# Antibody substitutions against a type 11 methyltransferase

The target is a type 11 methyltransferase from Thermodesulfobacteriota, possibly one domain of a larger protein.

Target sequence: MGFYYWYSTITGHFKKSNIEKWFRGIGKETLKMLGIKKGQNLLDFGAGMGYYSLLAAQISQTGKVYAIDRDRSCLKNIKKIAHKEGIKNIEVINAQGEIFLPFKDGVIDVVLLYDVLHSHYFTPNKRIKLLKEIYRISKHEGLISVYPKHMDLEEIKKDMKMANFCLVEELALTVIHDNSLIKDRVLNFKKY

The binder is an antibody Fv, beginning as: VH: EVQLLESGGGLVQPGGSLRLSCAASGFEVGDHDLSWVRQAPGKGLEWVSAIMFDADDIYYADSVKGRFTISRDNSKNTLYLQMNSLRAEDTAVYYCAKLKHKDPLFEFWGQGTLVTVSS VL: DIQMTQSPSSLSASVGDRVTITCRASQSILDDLNWYQQKPGKAPKLLIYAASSLQSGVPSRFSGSGSGTDFTLTISSLQPEDFATYYCQQIKYGVTTFGQGTKVEIK

A model of the two together, with the target as the first chain:
Amino acid sequence: MGFYYWYSTITGHFKKSNIEKWFRGIGKETLKMLGIKKGQNLLDFGAGMGYYSLLAAQISQTGKVYAIDRDRSCLKNIKKIAHKEGIKNIEVINAQGEIFLPFKDGVIDVVLLYDVLHSHYFTPNKRIKLLKEIYRISKHEGLISVYPKHMDLEEIKKDMKMANFCLVEELALTVIHDNSLIKDRVLNFKKY
Amino acid sequence: EVQLLESGGGLVQPGGSLRLSCAASGFEVGDHDLSWVRQAPGKGLEWVSAIMFDADDIYYADSVKGRFTISRDNSKNTLYLQMNSLRAEDTAVYYCAKLKHKDPLFEFWGQGTLVTVSS
Amino acid sequence: DIQMTQSPSSLSASVGDRVTITCRASQSILDDLNWYQQKPGKAPKLLIYAASSLQSGVPSRFSGSGSGTDFTLTISSLQPEDFATYYCQQIKYGVTTFGQGTKVEIK
């Protein structure tokens, strides 16, 4: 049936042509360009409707994908879509503003911070506290990929550096926001 | 379908108190950021207060600090505004508004409830 | 806090006219500027978000532009139903600021 079929059926949102294109191929290309591979443990922080989480779970297969979001209805939809598609390696986590992430030190291979570190919510202090938690849970040489929508670019680079991450590349990738596909800048950082 | 329904407005004397309610449906108030916005008769929109989904972050306009208290009851899915020490300049239509998930904008608005502060 | 200054406070125009409203922020807000339309007795309605993105269901005669501190709302051909007050708005660190509004009157 496919992710878009179940997305439409479960949410009641039909004729979302760009979301359909994302699930049919564009999303996997984006994740593969990031270097998402079989066996990786991935955290999708601010997962929303699961546009990255669901596809990452298909690519990783034997690794675990964690979808964190504050919106319980989004997480319920991710679970239903995953169930219908037979995806067994995804776990949803409802985050109610906790800075502490429910993971042991050094267990996550890839963290996605896509359209989530917004200046309208995250004060500099809150953002730094979250980034230090992400540092703690990330493996040595772990990848932290940031799509800096609604963020001052220099401010996020400064905060990532303060949290001991190193900027390793800036990529032009196709990302998704609502029913829009956008070729936009993504910042990749690593923990050394 | 998301809906926001304000209630509790009315006529009150200066120095009095009033509690506004905003009953929400179609989403969990505990998962989202919510605001009160007011509009005095013939005047522009004025933001009053916001409560973030984690409830540790509460914000007030300078004009209402110390007099107004925003709160919510997740079990009733309802947002509140307790207004104390009311003044004539607090006369306005009070709107409840929901921020869009992941975007810095007011996605849904209630119909408003009128508060009149008059002798 | 970020101050939002709209210009003009009011204007009168004829059906078919091009109308331009400006909004200036006291410091950079990137492209996180929204425009709302409000008709008498009604709640505000979102028109434009992220400075230039048209909200679903809004006629294409509305457009927005700008980034940083200077923003513009344009109505390319004013219609009778566009008689309303228009507000710019931003949110940063939990605090919201509206412009003072621009009342558009049809001649």
């Amino acid at each position: 049936m496919g992710f878009y079929y179940w997305y439409s059926t479960i949410t009641g949102h039909f004729k979302k042509s760009n979301i359909e294109k994302w699930f049919r191929g564009i999303g996997k290309e984006t994740l593969k360009m990031l270097g998402i591979k079989k066996g990786q443990n991935l955290l999708d922080f601010g997962a929303g409707m699961g546009y990255y989480s669901l596809l990452a779970a298909q690519i990783s297969q034997t690794g675990k994908v964690y979808a964190i979001d504050r919106d319980r209805s989004c997480l319920k939809n991710i679970k239903k879509i995953a169930h219908k598609e037979g995806i067994k390696n995804i776990e949803v986590i409802n985050a109610q503003g906790e800075i502490f992430l429910p993971f042991k030190d050094g267990v996550i291979d890839v963290v996605l911070l896509y359209d989530v570190l917004h200046s309208h919510y995250f004060t500099p202090n809150k953002r730094i506290k979250l980034l230090k938690e992400i540092y703690r849970i990330s493996k040595h040489e772990g990848l932290i990929s940031v799509y800096p929508k609604h963020m001052d670019l220099e401010e996020i680079k400064k905060d990532m550096k303060m949290a001991n991450f190193c900027l390793v590349e800036e990529l032009a990738l196709t990302v998704i926001h609502d029913n829009s596909l956008i070729k936009d800048r993504v910042l990749n950082f690593k923990k050394y | 379908e998301v809906q926001l329904l304000e209630s509790g407005g009315g006529l009150v004397q200066p120095g009095g108190s009033l509690r506004l309610s905003c009953a929400a449906s179609g989403f969990e108030v505990g998962d989202h950021d919510l605001s009160w916005v007011r509009q005095a008769p013939g005047k522009g929109l004025e933001w009053v207060s916001a409560i973030m989904f984690d409830a540790d972050d509460i914000y007030y306009a300078d004009s209402v600090k110390g007099r107004f208290t925003i709160s919510r009851d997740n079990s009733k899915n309802t947002l509140y505004l307790q207004m104390n020490s009311l003044r004539a300049e607090d006369t306005a239509v009070y709107y409840c508004a929901k921020l869009k998930h992941k975007d810095p904008l007011f996605e849904f608005w209630g119909q408003g409830t009128l508060v009149t502060v008059s002798s | 806090d970020i101050q939002m200054t709209q210009s003009p406070s009011s204007l009168s125009a004829s059906v078919g006219d091009r109308v331009t409203i400006t909004c200036r922020a006291s410091q950079s807000i990137l492209d996180d500027l929204n425009w709302y339309q409000q008709k008498p007795g009604k709640a505000p309605k979102l028109l434009i978000y992220a400075a230039s993105s048209l909200q679903s269901g809004v006629p294409s005669r509305f457009s927005g532009s700008g980034s940083g501190t200077d923003f513009t709302l344009t109505i390319s051909s004013l219609q009778p139903e566009d008689f309303a007050t228009y507000y710019c708005q931003q949110i940063k660190y939990g605090v919201t600021t509206f412009g003072q509004g621009t009342k558009v009157e049809i001649k």

The site is mostly loops, including the charged stretch Asp69 to Arg72, the ring-rich stretch His118 to Tyr121, and His150 to Asp152. Binder residues are labeled VH or VL and numbered sequentially along each chain, without an antibody numbering scheme; unlabeled residues are the target's.

Every structure and outcome here is predicted, and none comes from measurement. Each variant is built on and compared with the reference, the best design so far.

## 1. VH Gly30Ala, VL Tyr93Met

VH Gly30 in CDR-H1 grazes Gln96. VL Tyr93 in CDR-L3 packs against Ser119 and Phe122 to Pro124, and hydrogen-bonds to Glu155 and the backbone of Ser119 and His120.

Computed binding goes down, so the starting design remains the reference. VH Ala30 only brushes Arg72. VL Met93 loses Ser119, Pro124 and Glu155, suggesting that a flexible chain replaces a broad, polar-tipped ring poorly.

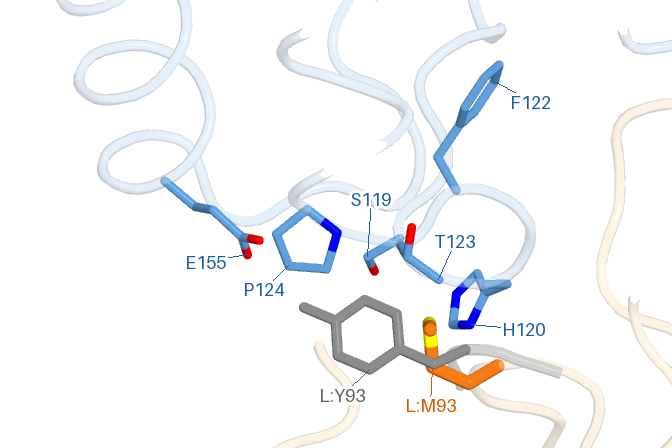
VL Tyr93Met near Ser119, His120 and Glu155, with the old side chain gray, the new one orange and target residues blue. In every panel, a dashed line is a polar contact in that particular model; the text counts only contacts that most of the models share.

## 2. VH Asp33Glu, VL Gly94Leu

VH Asp33 in CDR-H1 forms a salt bridge with Arg70, while VL Gly94 shares a backbone hydrogen bond with His120.

Computed binding goes up, and both substitutions enter the reference. The longer VH Glu33 trades Arg70 for a hydrogen bond and packing with His120. VL Leu94 and VH Leu99 also pack there, so enclosing this ring may outweigh the lost bonds.

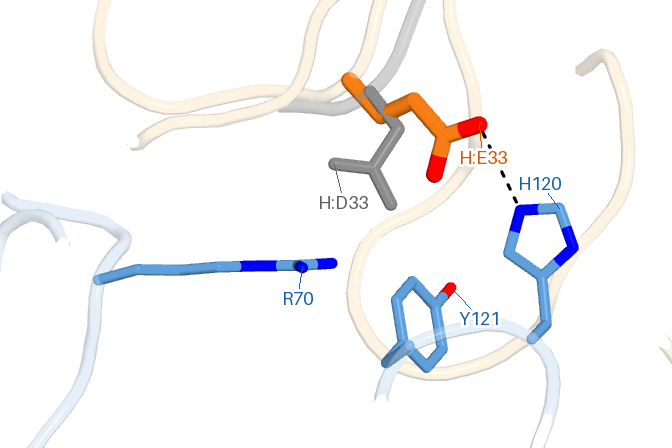
VH Asp33Glu with Arg70, His120 and Tyr121.

## 3. VH Asp31Asn, VH Asp57Ser

VH Asp31 packs against Asp71 and Arg72, hydrogen-bonds to Gln96 and the Arg72 backbone, and forms a salt bridge with Arg72. VH Asp57 in CDR-H2 pairs with Lys126.

The pair sends computed binding sharply down. VH Asn31 bonds to Arg70 and Gln96 but loses Arg72, and VH Ser57 only hydrogen-bonds to Lys126. Removing two complementary charges is the likely cost, even though VH Asp54 picks up Lys126.

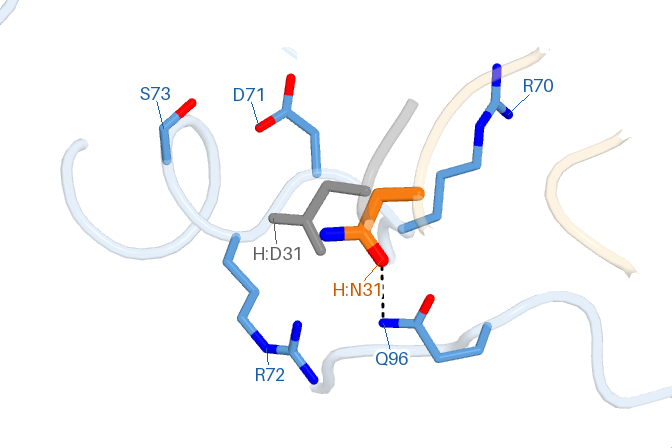
VH Asp31Asn with Arg70, Asp71, Arg72 and Gln96.

## 4. VL Lys92Trp, VL Tyr93Asp

Both CDR-L3 residues hydrogen-bond to His120 through the backbone, and VL Tyr93 also packs on Ser119.

Computed binding goes far down. No reliable pose emerges, so the new contacts are unknown. Adding a bulky ring and swapping its neighbor for an acid may disturb the loop's fit.

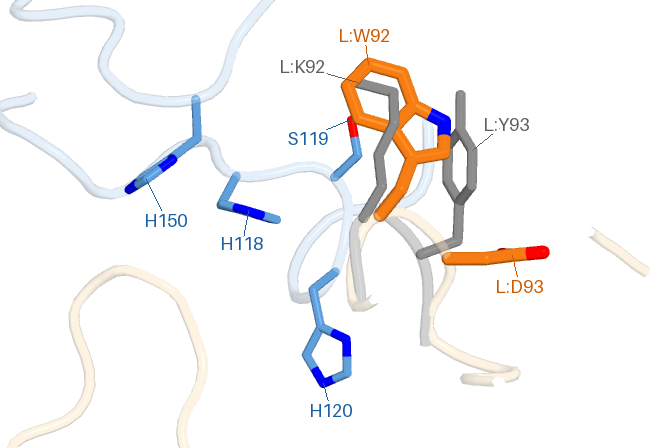
VL Lys92Trp and Tyr93Asp, laid onto the earlier design's pose, near Ser119 and His120.

## 5. VH Glu33Asp, VL Asp32Asn

VH Glu33 bonds to and packs on His120. VL Asp32 in CDR-L1 hydrogen-bonds to His118 and His150 and packs on His118.

Computed binding holds level, and the reference stays. VH Asp33 regains the Arg70 salt bridge, while VL Asn32 keeps His118 and bonds to the His150 backbone. Either both exchanges are nearly neutral or their effects cancel.

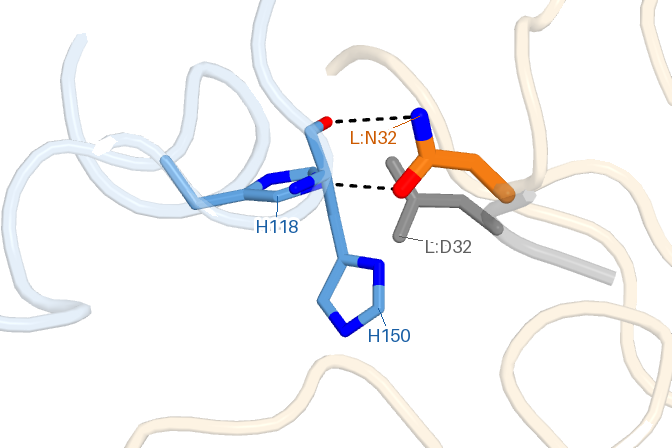
VL Asp32Asn with His118 and His150.

## 6. VH Asp31Glu, VL Leu30Gln, VL Lys92Asn

VH Asp31 holds Arg72, VL Leu30 in CDR-L1 packs on Met151 and Asp152, and VL Lys92 bonds to His120 backbone to backbone.

Down goes computed binding, by a wide margin, and the complex cannot be placed with confidence. A longer acid might misfit beside Arg72, or a polar amide might suit Met151 poorly, but the three effects cannot be separated.

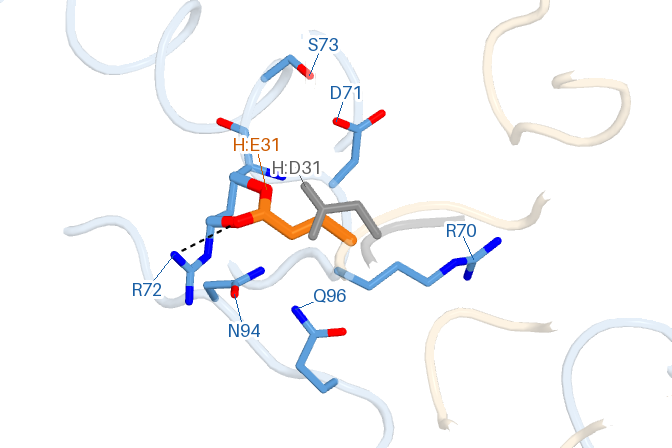
VH Asp31Glu with Arg70, Asp71, Arg72 and Gln96.

## 7. VH Gly30Asn, VH Met52Arg

VH Gly30 lightly touches Gln96, and VH Met52 in CDR-H2 packs on Tyr121.

Computed binding barely moves, so neither is kept. VH Arg52 retains the packing and bonds to the backbone of His120 and Tyr121. VH Asn30 skims Arg70 and Arg72, while VH Asp31 loses its bond to Gln96. New hydrogen bonds may merely repay the cost of shedding water.

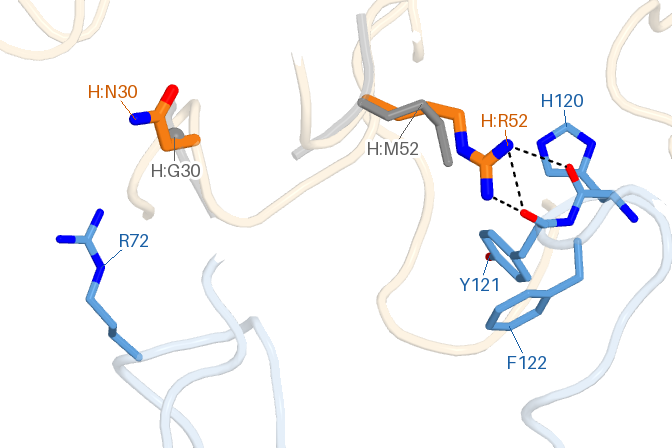
VH Met52Arg and Gly30Asn with Arg72, His120 and Tyr121.

## 8. VL Asp32Asn, VL Ile91Leu

VL Asp32 bonds to His118 and His150. VL Ile91 in CDR-L3 packs on His120 and makes a backbone hydrogen bond to it.

Computed binding goes up, making this the reference. VL Asn32 bonds to His118 and the His150 backbone, VL Leu91 keeps only the packing, and VL Asp31 gains packing on His150. Leucine's branching may fit His120 better, though the same asparagine in variant 5 had a different partner and neither substitution is isolated.

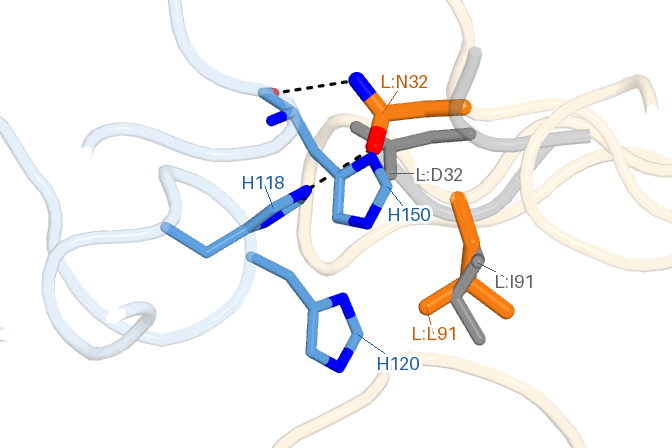
VL Asp32Asn and Ile91Leu with His118, His120 and His150.

## 9. VH Lys102Tyr, VL Leu30Tyr, VL Ala50Gln

VH Lys102 in CDR-H3 hydrogen-bonds to the backbone of Gly46 and Tyr114. VL Leu30 rests on Met151 and Asp152, and VL Ala50 in CDR-L2 grazes His150.

The result is a steep step down in computed binding. Yet VH Tyr102 packs on Gly46, Asp69 and Val116 and bonds to Asp69, VL Tyr30 covers His150 and Met151, and VL Gln50 bonds to His150. These contacts may not replace a slender, positive side chain reaching backbone carbonyls.

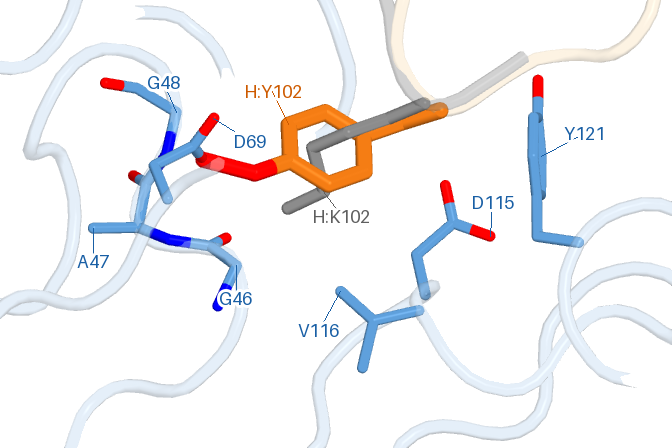
VH Lys102Tyr with Gly46, Asp69 and Val116.

## 10. VH Met52His, VH Lys100Arg, VL Leu94Thr

VH Met52 packs on Tyr121, VH Lys100 in CDR-H3 pairs with Asp178, and VL Leu94 packs on His120.

Together they move computed binding up, and all three are carried forward. VH His52 now packs on His120, but VH Arg100 gives up the salt bridge and merely brushes Tyr121. VL Thr94 only skims Ser119, His120 and Thr123. The contacts do not readily explain the gain.

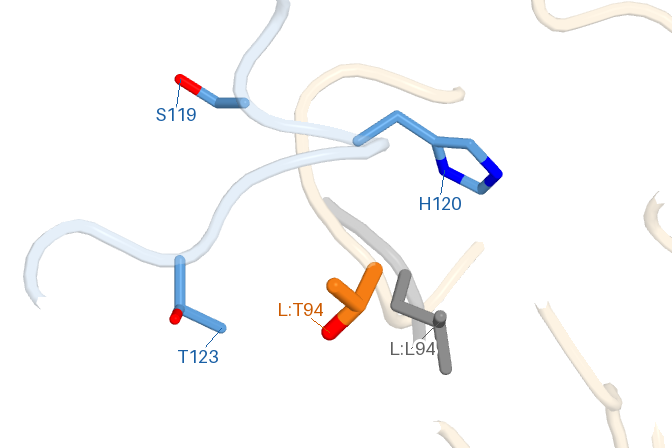
VL Leu94Thr with Ser119, His120 and Thr123.

## 11. VH Gly30Lys, VL Leu91Ile

VH Gly30 has no persistent contact, and VL Leu91 packs on His120.

Computed binding goes down, leaving the reference in place. VH Lys30 brings a positive charge against Arg72, and VH Asp31 and VH His32 lose contacts with Asp71. Repulsion is plausible, but so is a poorer fit of VL Ile91, which still packs on His120.

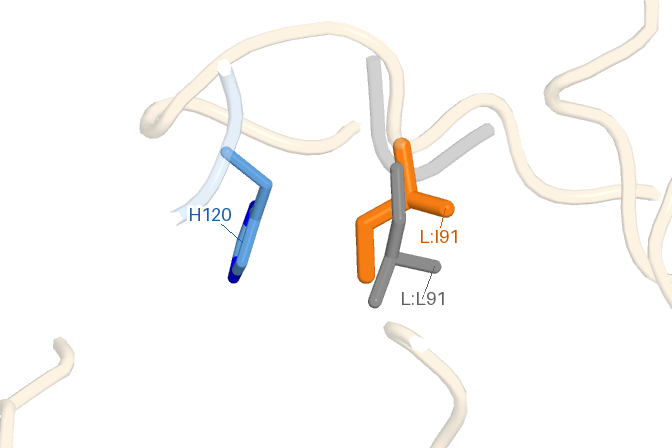
VL Leu91Ile with His120.

## 12. VH Pro104Arg, VL Asp31Glu, VL Tyr49Glu

VH Pro104 in CDR-H3 packs on His118 and His120. VL Asp31 bonds to and packs on His150, and the framework residue VL Tyr49 hydrogen-bonds to Asp178.

This combination takes computed binding far down, with no dependable pose. Losing proline could loosen the loop, and VL Glu49 could repel Asp178, but both ideas are conjecture.

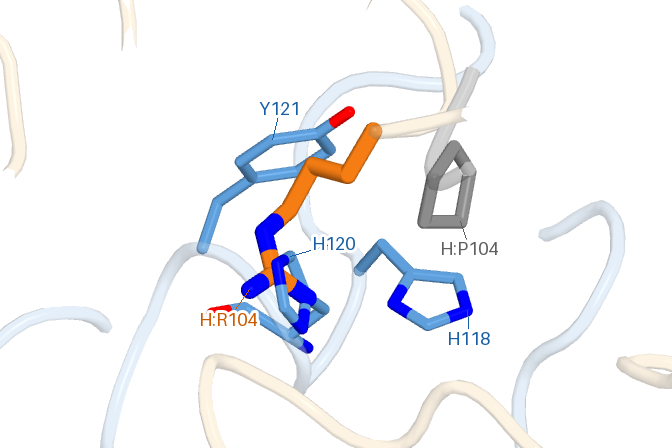
VH Pro104Arg, laid onto the earlier design's pose, with His118, His120 and Tyr121.

## 13. VH Phe53Trp, VL Tyr93Arg

VH Phe53 in CDR-H2 packs on Arg70. VL Tyr93 packs on Ser119 and makes a backbone bond to His120.

Here computed binding goes down. VH Trp53 reaches Tyr121 as well as Arg70, while VL Arg93 keeps the backbone bond but loses Ser119. As in variant 1, losing the tyrosine may be responsible, although tryptophan could also be too bulky.

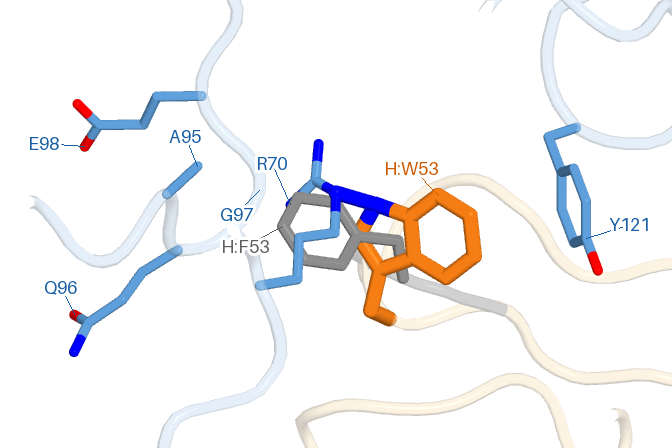
VH Phe53Trp with Arg70, Gln96, Gly97 and Tyr121.

## 14. VH Arg100Tyr, VH Pro104Leu, VL Tyr93Phe

VH Arg100 grazes Tyr121, VH Pro104 sits against His118 and His120, and VL Tyr93 contacts Ser119 and His120.

Computed binding ends up down. VH Leu104 leaves both histidines and only brushes Asp71 and Cys74, VH Tyr100 makes little contact, and VL Phe93 loses Ser119. VH Leu99 and VH His101 also lose contacts, suggesting that CDR-H3 shifts without its proline.

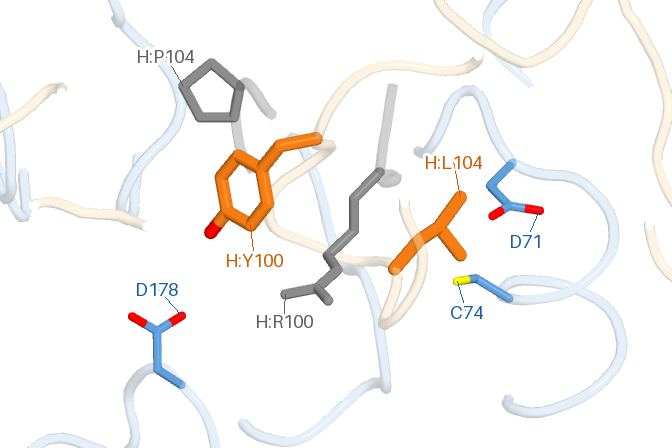
VH Pro104Leu and Arg100Tyr, with the old binder laid onto the new pose, near Asp71, Cys74 and Asp178.

## 15. VH Phe53Met, VH Asp103Lys, VL Ala50Leu

VH Phe53 packs on Arg70. VH Asp103 in CDR-H3 makes a backbone bond to Tyr121 and lies near the like-charged Asp115, while VL Ala50 scarcely reaches His150.

Computed binding is essentially unchanged, and none is adopted. VH Lys103 forms a salt bridge with Asp115 and bonds to His177, VH Met53 keeps Arg70, and VL Leu50 packs on His150. The contacts do not explain why better charge pairing brings no net gain.

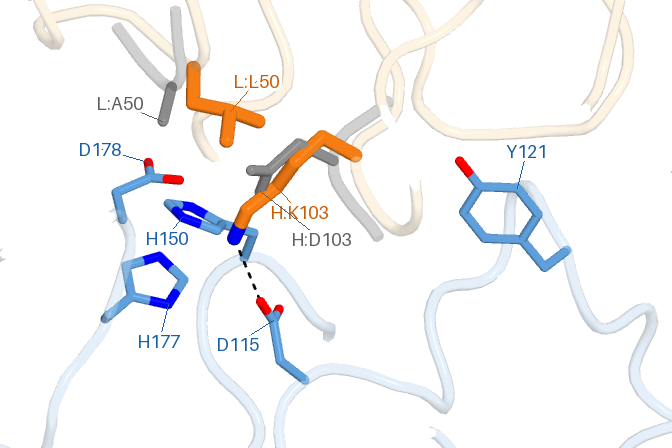
VH Asp103Lys and VL Ala50Leu with Asp115, Tyr121, His150 and His177.

## What this target wants from a binder

The best design is variant 10, with computed binding far above the start and a confidently predicted interface. It carries VH Asp33Glu, Met52His and Lys100Arg, and VL Asp32Asn, Ile91Leu and Gly94Thr.

Final sequence: VH: EVQLLESGGGLVQPGGSLRLSCAASGFEVGDHELSWVRQAPGKGLEWVSAIHFDADDIYYADSVKGRFTISRDNSKNTLYLQMNSLRAEDTAVYYCAKLRHKDPLFEFWGQGTLVTVSS VL: DIQMTQSPSSLSASVGDRVTITCRASQSILDNLNWYQQKPGKAPKLLIYAASSLQSGVPSRFSGSGSGTDFTLTISSLQPEDFATYYCQQLKYTVTTFGQGTKVEIK

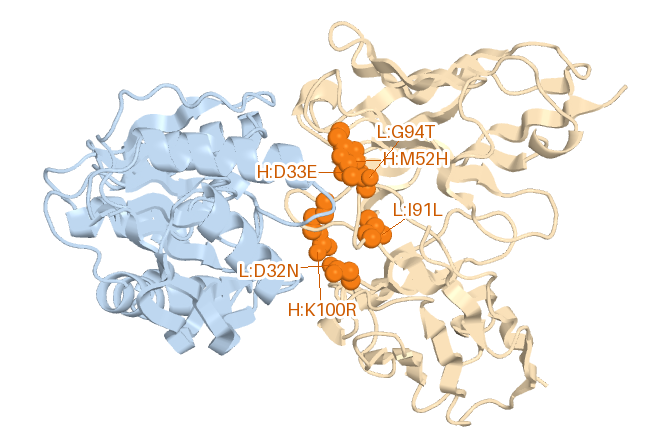
The final complex, with the target pale blue, the binder pale orange and side chains that differ from the start as orange spheres.

The predictions favor surrounding His120 with close packing, here from VH Glu33, VH His52, VH Leu99, VH Pro104 and VL Leu91, supported by backbone bonds from VL Lys92 and VL Tyr93. They favor acids at VH 31 and VH 57, facing Arg72 and Lys126, and a lysine at VH 102 reaching the Gly46 backbone. A hydrogen-bonding side chain at VL 32 suits His118 and His150, and leucine at VL 30 suits Met151.

Designs that replace VH Asp31, VH Pro104, VL Leu30, VL Lys92 or VL Tyr93 consistently fare worse in the predictions, as do the single cases with a positive charge at VH 30 or a ring at VH 102. Because substitutions always come in groups, these preferences are inferences, and extra contacts alone do not guarantee better computed binding.